Scientist: The surface this nanobody covers on Acb1, an anti-CBASS protein from Yersinia phage phiR1-RT, is mostly strands and loops, with aromatic side chains set among charged ones.

The target sequence is: MLTFDEAAEGLYVAAKYSELTLDAIEMLQRELKVPNPVPREKIHSTICYSRVMVPYSVASGSFEVATSGHLEVWNHGSSPLLVLVLDSDYLRCRHQYARAIGATHDFQDYTPHITLSYNVGVLKYPKEKYPIRVVLDREYKEPLKLDWADDLK

The starting binder is: QVQLVESGGGLVQPGGSLRLSCAASGFTFGDYLDIWVRQAPGKGPEWIAYIAPNGGAYRDDSTKGRFTISRDNAKNTLYLQMTSLKPEDTALYYCARYELGPGVKAYRGPGTQVTVSS

Predicted structure:
């Protein structure tokens, strides 16, 4: 095991959703017979992953962050992902807040979404706008650091 | 038990190329941020390149496109293709994996040494 001085930290920020929203997401996964579905406890939307730590203030509260979205399959690398792209000014504004206080963003665009499957294969799915109430439970943040001494196990 | 193990390091001439591998085992499907990090003697760790959970691959622009990260999910292996190597690239290279979601977990391998010298 290698021992290092503590490394620079990054930041991860995401949104968790209400139980009713999670019920709706699970229903969608079941109705479409989504292969390799993302488990309920891992349903979320990323707001930011940044190579530098910034003083992001997380929000909480029971309010709508989207009332609709649409399904897409993203083919980056070897596993096609099924995502619900959200029509969410809230999530876009929160991402912009992170950027305004110095967070990095190494991707070209920010697309707020919920991943429904990490490996969807060739599933047929509806392409049109999908009405769905997406209700925030809370945002959360975590440092992205390497724990040099005890990361295994 | 999850594990990351790097390989592919060694001694190489300036201008040469190496392909580093990071074999991942014991991991299930997940929302993973996969990273190559290097640490030169007497310096802190440096983030080089990463693959986002959606599969998009990104590299630090400071390497001027010389390093490329990729992932082969069938082999559960992360790669770092290094070209046009320079003496300042001499470092211990290791891969790290963040399992994203509620309660982020981080994993790191022991590293593989890259030495660029004539």
């Amino acid at each position: 095991m290698l021992t290092f001085d503590e490394a620079a930290e990054g930041l991860y920020v995401a949104a968790k959703y209400s139980e009713l929203t999670l019920d709706a997401i699970e229903m969608l996964q079941r109705e479409l017979k989504v292969p390799n579905p993302v488990p309920r406890e891992k349903i979320h939307s990323t707001i930011c992953y940044s190579r530098v730590m910034v003083p992001y203030s997380v929000a909480s509260g029971s309010f709508e962050v989207a009332t609709s979205g649409h399904l897409e399959v993203w083919n980056h690398g070897s596993s096609p992902l099924l995502v619900l792209v959200l029509d969410s000014d809230y999530l876009r504004c929160r991402h912009q807040y992170a950027r305004a206080i110095g967070a990095t963003h190494d991707f070209q665009d920010y697309t707020p979404h919920i991943t429904l499957s990490y490996n969807v294969g060739v599933l047929k799915y509806p392409k049109e706008k999908y009405p769905i109430r997406v209700v925030l439970d809370r945002e959360y943040k975590e440092p992205l650091k390497l724990d040099w001494a005890d990361d295994l196990k | 038990q999850v594990q990351l193990v790097e390989s592919g390091g060694g001694l190489v001439q300036p201008g040469g190329s190496l392909r580093l591998s990071c074999a991942a085992s014991g991991f299930t499907f997940g929302d993973y941020l996969d990273i190559w990090v290097r640490q030169a003697p007497g310096k802190g760790p440096e983030w080089i390149a990463y693959i986002a959970p959606n599969g998009g691959a990104y590299r630090d622009d400071s390497t001027k496109g010389r390093f490329t990260i990729s992932r082969d999910n069938a082999k559960n292996t992360l790669y770092l293709q290094m070209t046009s190597l320079k003496p300042e690239d001499t470092a211990l290279y290791y891969c790290a994996r963040y399992e994203l979601g509620p309660g982020v977990k981080a994993y790191r391998g022991p590293g593989t040494q890259v030495t660029v010298s004539s």

How should I read the comparisons?

Colleague: Every structure and every shift in binding here is computed, not measured. Each variant is built on the best design so far, the reference, and compared with it. Numbering runs sequentially along each chain and follows no antibody scheme.

Scientist: Suppose P53V and Y58G are introduced into CDR2. What happens to binding?

Colleague: Probably little, by prediction, so neither is kept. Binder residue 53 trades target Tyr49 for Leu81 and Tyr118, while glycine at 58 gives up most of the tyrosine's contact with target Asp106 and Phe107. The binder shifts, and new framework contacts may offset the losses.

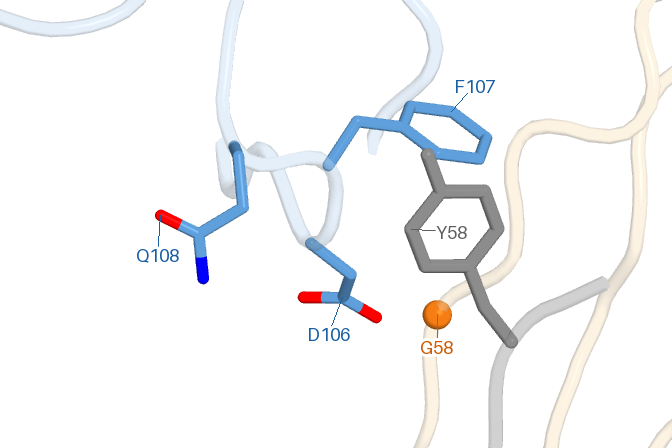
Y58G beside target Asp106, Phe107 and Gln108, with the old side chain gray, the new orange and target residues blue. Throughout, dashed lines are the polar contacts of just the one model drawn; the text follows the consensus of the predictions, so the two can differ.

Scientist: Does Y50K with Y58R improve binding?

Colleague: No, it's predicted to be roughly neutral, and the reference stands. Both CDR2 tyrosines lie against target Asp106 and Phe107, and the long basic replacements preserve that contact. Binder Lys50 makes a salt bridge to Asp106 where tyrosine makes a hydrogen bond, with no evident net gain.

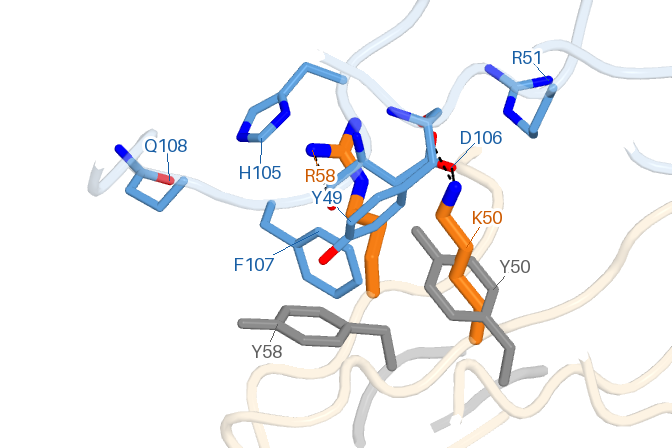
Y50K and Y58R near target Tyr49, Arg51, Asp106 and Phe107.

Scientist: How do G30L and L33F in CDR1 affect the favourability of binding?

Colleague: It goes down in the prediction, so both are dropped. Binder Gly30 only grazes target Tyr118, and Leu33 only grazes target Tyr49 and Leu144. Larger side chains might crowd the interface, but the variant cannot be placed reliably, so contacts offer no explanation.

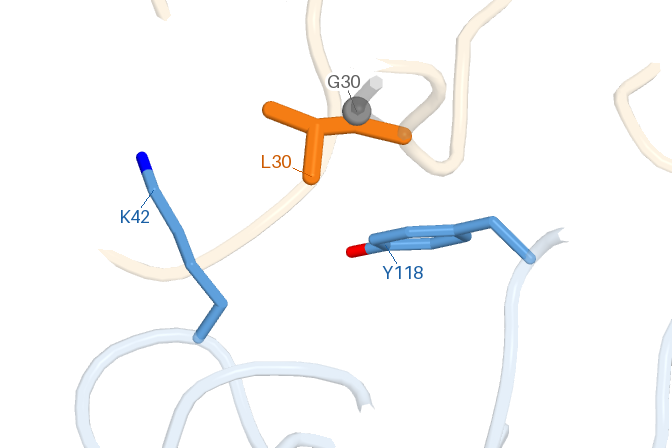
G30L with target Lys42 and Tyr118.

Scientist: What is the expected affinity change for L33A with A106R?

Colleague: A decrease is expected. From a marginal CDR3 position, Arg106 reaches target Trp148 and forms a salt bridge with Asp151, while binder Ala33 meets target Tyr49. However, the binder moves, and CDR2 loses contacts with target Phe107, Tyr49 and Trp74. Those losses may outweigh the new charge pair.

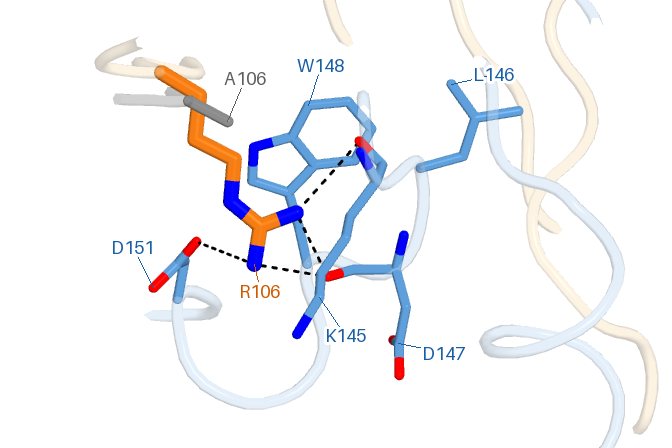
A106R among target Lys145, Asp147, Trp148 and Asp151.

Scientist: With P53V, Y98A and P102E together, what would you anticipate?

Colleague: Essentially no change in predicted binding, so we keep the starting design. In CDR3, Ala98 touches target Trp148 but loses the tyrosine's hold on Leu144 through Leu146. Binder Glu102 stays against target Lys16 and adds a salt bridge to Arg138, which may compensate. Binder Val53 leaves target Tyr49 for a backbone hydrogen bond with Gly77.

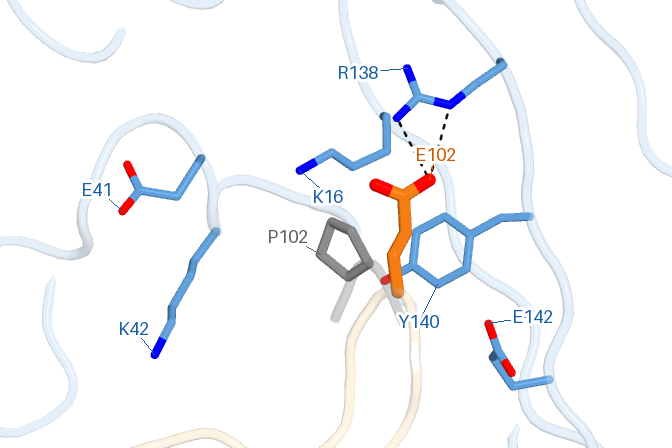
P102E near target Lys16, Arg138 and Tyr140.

Scientist: Suppose Y98A comes with G103H instead. What happens?

Colleague: Binding is predicted to weaken. Alanine again removes the packing and hydrogen bonds along the target's Leu144 stretch, and binder His103, like the glycine, hardly reaches target Glu142. Plausibly nothing here repays the loss of the ring.

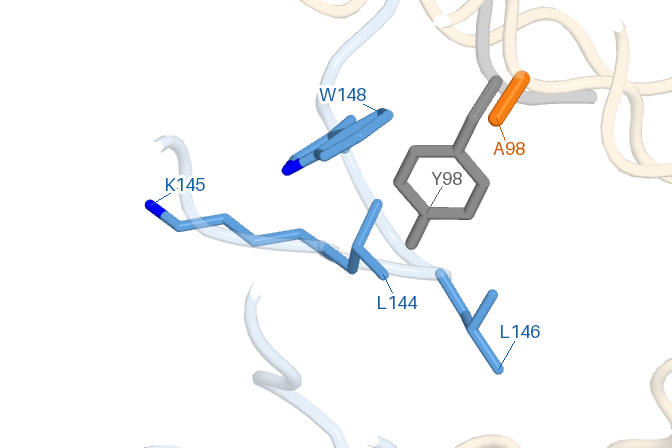
Y98A beside target Leu144, Lys145, Leu146 and Trp148.

Scientist: Does Y58G with A106S improve binding?

Colleague: Yes, in the prediction, and this becomes the reference. Gly58 largely lets go of target Asp106 and Phe107, and binder residue 106 stays marginal. The gain may come from a shifted pose, in which binder Asp60 and Arg108 form salt bridges with target Arg51 and Asp151, respectively. Neither replacement can be credited alone.

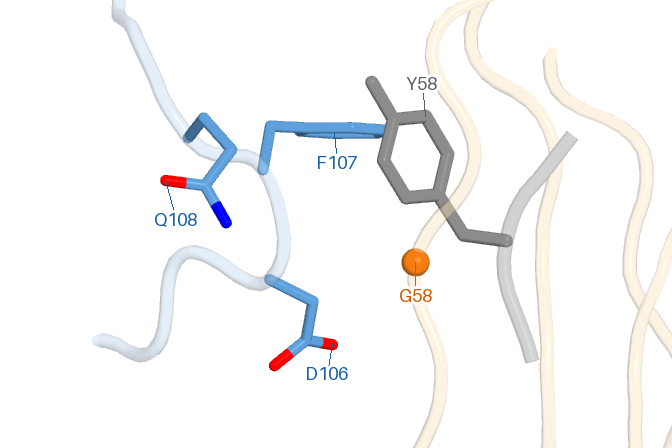
Y58G with target Asp106, Phe107 and Gln108.

Scientist: How is the favourability of binding affected by D31L and Y98F?

Colleague: As modelled, it is about the same, so neither is kept. In CDR1, Leu31 exchanges a hydrogen bond to target His44 for packing against Leu81, Thr115 and Tyr118. Binder Phe98 loses the hydrogen bond to the backbone of target Lys145 but picks up Leu146. Polar losses and nonpolar gains may balance.

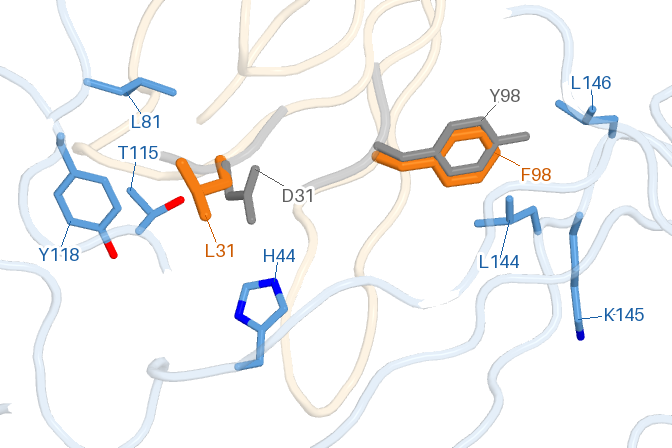
D31L and Y98F with target His44, Leu81, Tyr118, Leu144 and Leu146.

Scientist: What affinity change is expected for F29M with G55S?

Colleague: None to speak of is predicted, and the reference holds. In CDR1, Phe29 touches target Asn36, Ser79, Tyr118 and Asn119, whereas methionine keeps only Asn36. In CDR2, Ser55 gains target Phe107. Either that compensates, or the ring contributes less than its contacts suggest.

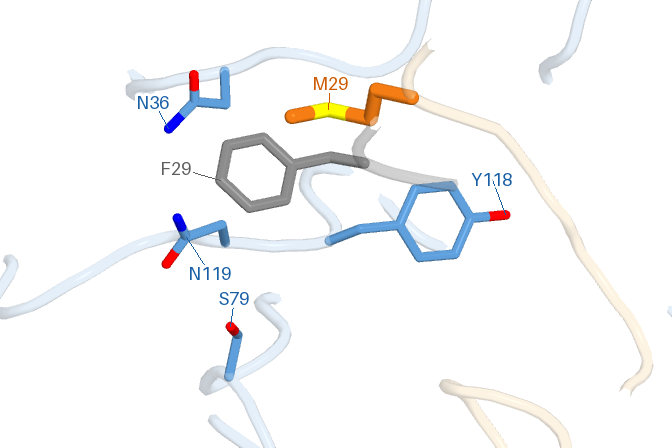
F29M near target Asn36, Ser79, Tyr118 and Asn119.

Scientist: If you tried A57S with G58Y, what would you anticipate?

Colleague: Essentially unchanged predicted binding, so Gly58 stays. The restored tyrosine hydrogen-bonds to target Arg51 and rests on Asp106, while binder residue 57 remains peripheral. Elsewhere, binder Asp31 loses its bond to target His44. This cautions against treating glycine at 58 as essential.

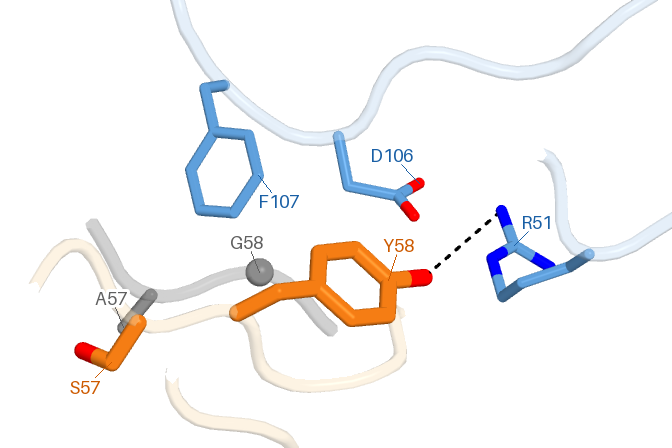
G58Y and A57S beside target Arg51, Asp106 and Phe107.

Scientist: Suppose D31T, N54F and G103H go in. What happens to binding?

Colleague: It is expected to weaken. Thr31 loses the hydrogen bond to target His44. Binder Phe54 keeps target Trp74 and adds a backbone bond to His76, and binder His103 bonds to target Glu142 in place of glycine's backbone. Binder Asp60 also loses its salt bridge, so the cause is hard to assign.

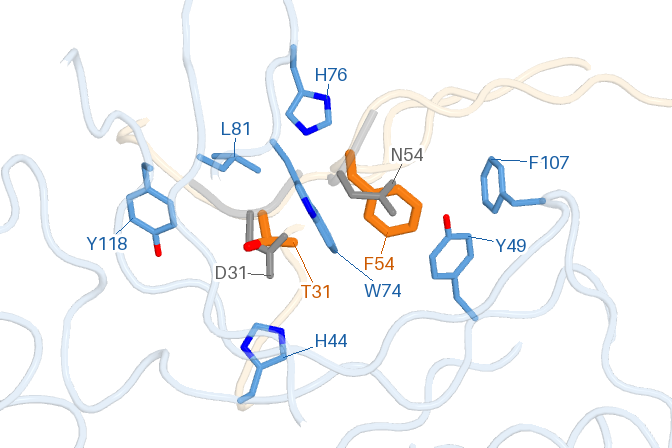
N54F and D31T with target His44, Trp74, His76 and Tyr118.

Scientist: Does N54D with Y98F improve binding?

Colleague: Yes, it is predicted to, and both enter the reference. Asp54 lies against target Trp74 just as asparagine does. Binder Phe98 gives up a hydrogen bond but extends its contact from target Leu144 through Leu146, and a nonpolar ring plausibly suits those leucines. Still, Y98F is neutral alongside D31L, so its own share is uncertain.

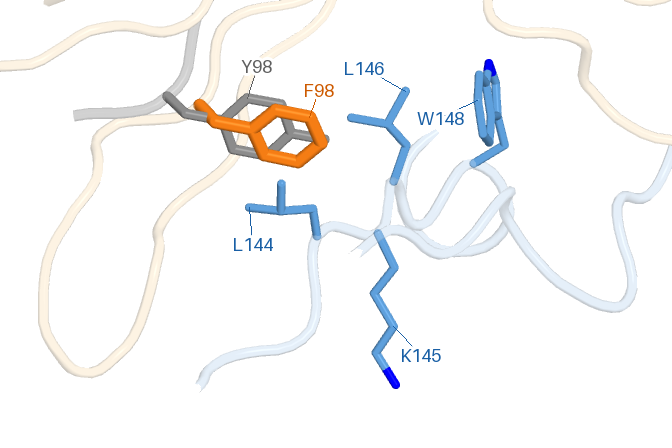
Y98F beside target Leu144, Lys145, Leu146 and Trp148.

Scientist: How does the favourability of binding respond to P53I with F98Y?

Colleague: It is computed to fall. Tyr98 recovers its bond to the backbone of target Lys145 but packs only against Leu144. Binder Ile53 leaves target Tyr49 for Leu81 as the pose changes. That fits a preference for phenylalanine at 98, though losing the proline could also matter.

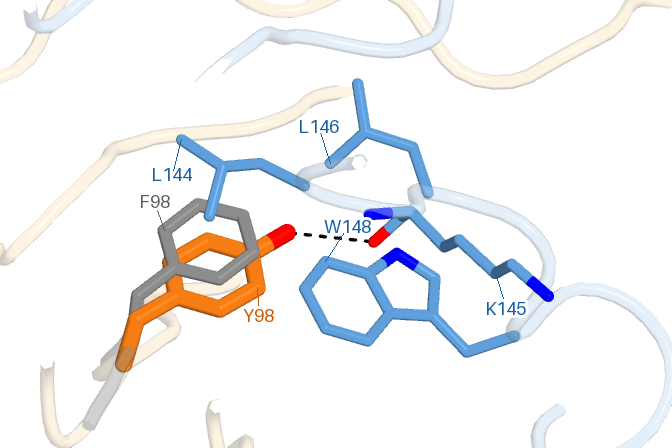
F98Y with target Leu144, Lys145, Leu146 and Trp148.

Scientist: What is the expected affinity change for P53F with L100W?

Colleague: A large predicted decrease. In the reference, Pro53 in CDR2 and Leu100 in CDR3 both rest on target Tyr49, and neither replacement does. Phe53 moves to target Tyr118, and Trp100 sits against target Tyr12 and Leu144. The bulky rings may push the binder out of its fit around Tyr49.

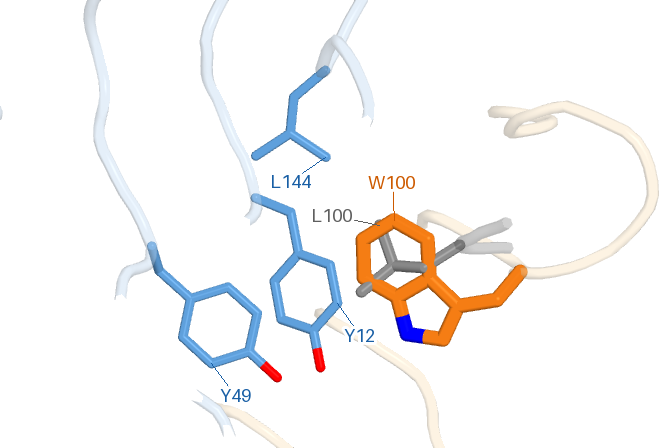
L100W near target Tyr12, Tyr49 and Leu144, with the old binder laid onto the new pose.

Scientist: And if you paired P53F with G56Y, what would you anticipate?

Colleague: A steep decline in predicted binding. Where glycine scarcely reaches the target, Tyr56 contacts its Tyr49, His105 and Phe107 and adds hydrogen bonds. Yet binder Phe53 again moves to target Tyr118, and binder Phe29 and Trp47 lose contacts. P53F is the common suspect in both large drops, though it never appears alone.

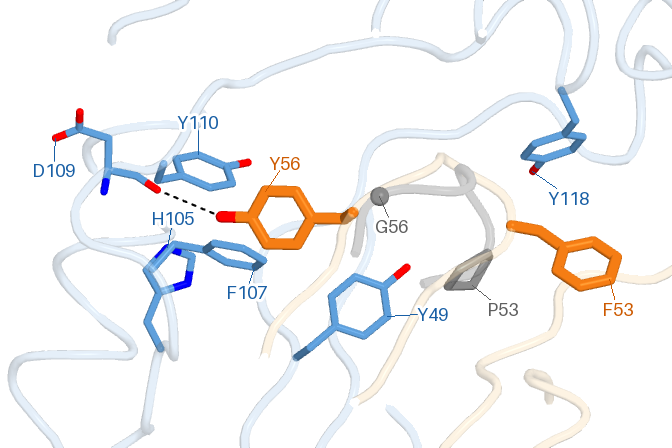
G56Y and P53F near target Tyr49, His105, Phe107 and Tyr118, with the old binder laid onto the new pose.

Scientist: Suppose A52N, G56N and P102E are introduced. What happens?

Colleague: Binding is predicted to improve, and all three join the reference. In CDR2, Asn52 keeps target Phe107 and adds Tyr49, while Asn56 reaches target Gln108. Binder Glu102 retains the proline's contact with target Tyr140 and pairs its negative charge with Arg138. That bridge also forms in the earlier, neutral variant containing P102E, so the credit belongs to the set.

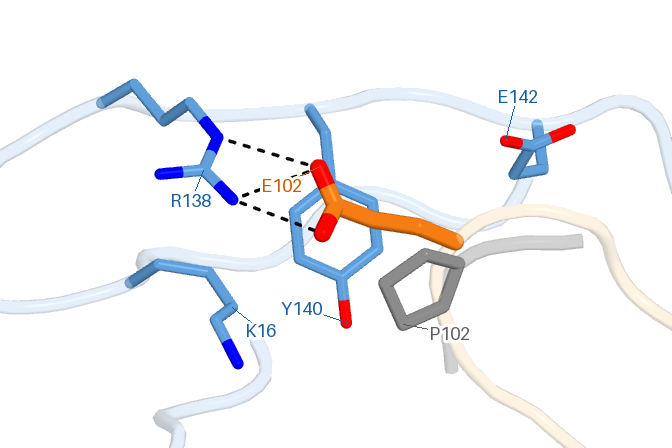
P102E among target Lys16, Arg138, Tyr140 and Glu142.

Scientist: Does combining T28D, D54G and G103T improve binding?

Colleague: No, modelled binding gets worse. Residue 28 in CDR1 has no stable contact either way. Binder Gly54 loses the aspartate's packing against target Trp74 and its hydrogen bond to His113, and binder Thr103 loses the backbone bond to target Glu142. Either loss could be responsible.

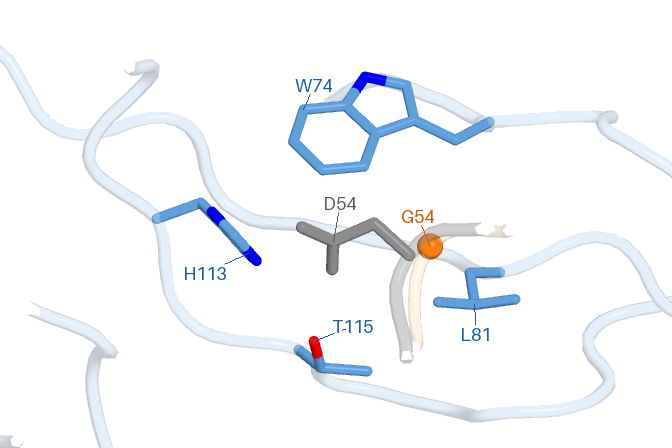
D54G beside target Trp74, Leu81, His113 and Thr115.

Scientist: How is the favourability of binding affected by Y50A with L100F?

Colleague: It drops in the prediction. Ala50 still touches target Asp106 and Phe107 but cannot make the tyrosine's hydrogen bonds to Arg51 and Asp106. Binder Phe100 keeps target Tyr12 and Tyr49 and adds Leu144. The missing bonds, or the accompanying shift of the binder, may cost more than the added packing returns.

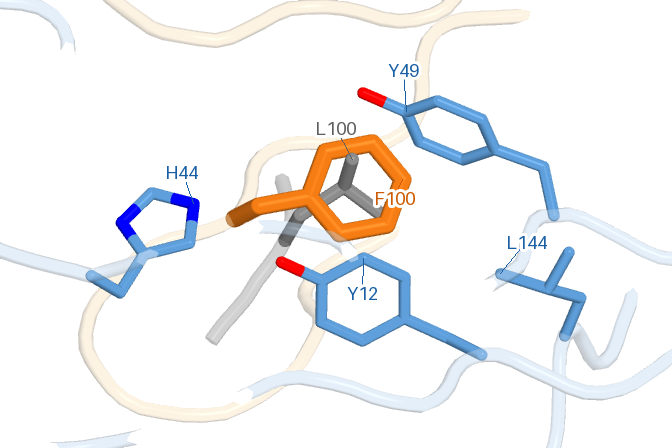
L100F with target Tyr12, His44, Tyr49 and Leu144.

Scientist: Which design comes out best overall?

Colleague: The one carrying A52N, N54D, G56N, Y58G, Y98F, P102E and A106S. It is predicted to bind far better than the starting design, with a confidently modelled interface.

Its sequence is: QVQLVESGGGLVQPGGSLRLSCAASGFTFGDYLDIWVRQAPGKGPEWIAYINPDGNAGRDDSTKGRFTISRDNAKNTLYLQMTSLKPEDTALYYCARFELGEGVKSYRGPGTQVTVSS

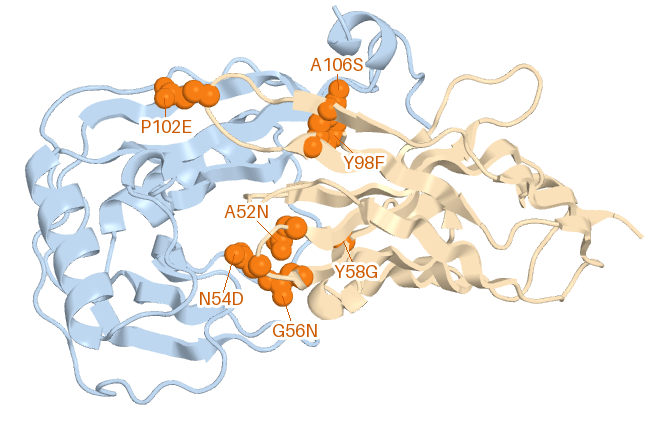
The whole final complex, with the target pale blue, the binder pale orange and side chains that differ from the start as orange spheres.

Scientist: So what does this target want from a binder?

Colleague: The predictions favour modestly sized side chains around target Tyr49, supplied by binder Leu33, Asn52, Pro53 and Leu100. Nearby, they favour residues that both pack and hydrogen-bond: binder Tyr50 against target Arg51, Asp106 and Phe107, and binder Asp54 against target Trp74 and His113. In CDR3, they favour a nonpolar ring at 98 along target Leu144 to Leu146, an acid at 102 facing target Arg138, and glycine at 103, whose backbone bonds to target Glu142. Binder position 58 appears tolerant.

Because the replacements come in groups, each preference is an inference. With that caution, the predictions argue most against phenylalanine at 53, and also against aromatic rings at 100, replacing Leu33 or Gly103, and stripping the side chains at 50 or 54. They favour new contacts that leave the fit around target Tyr49 intact.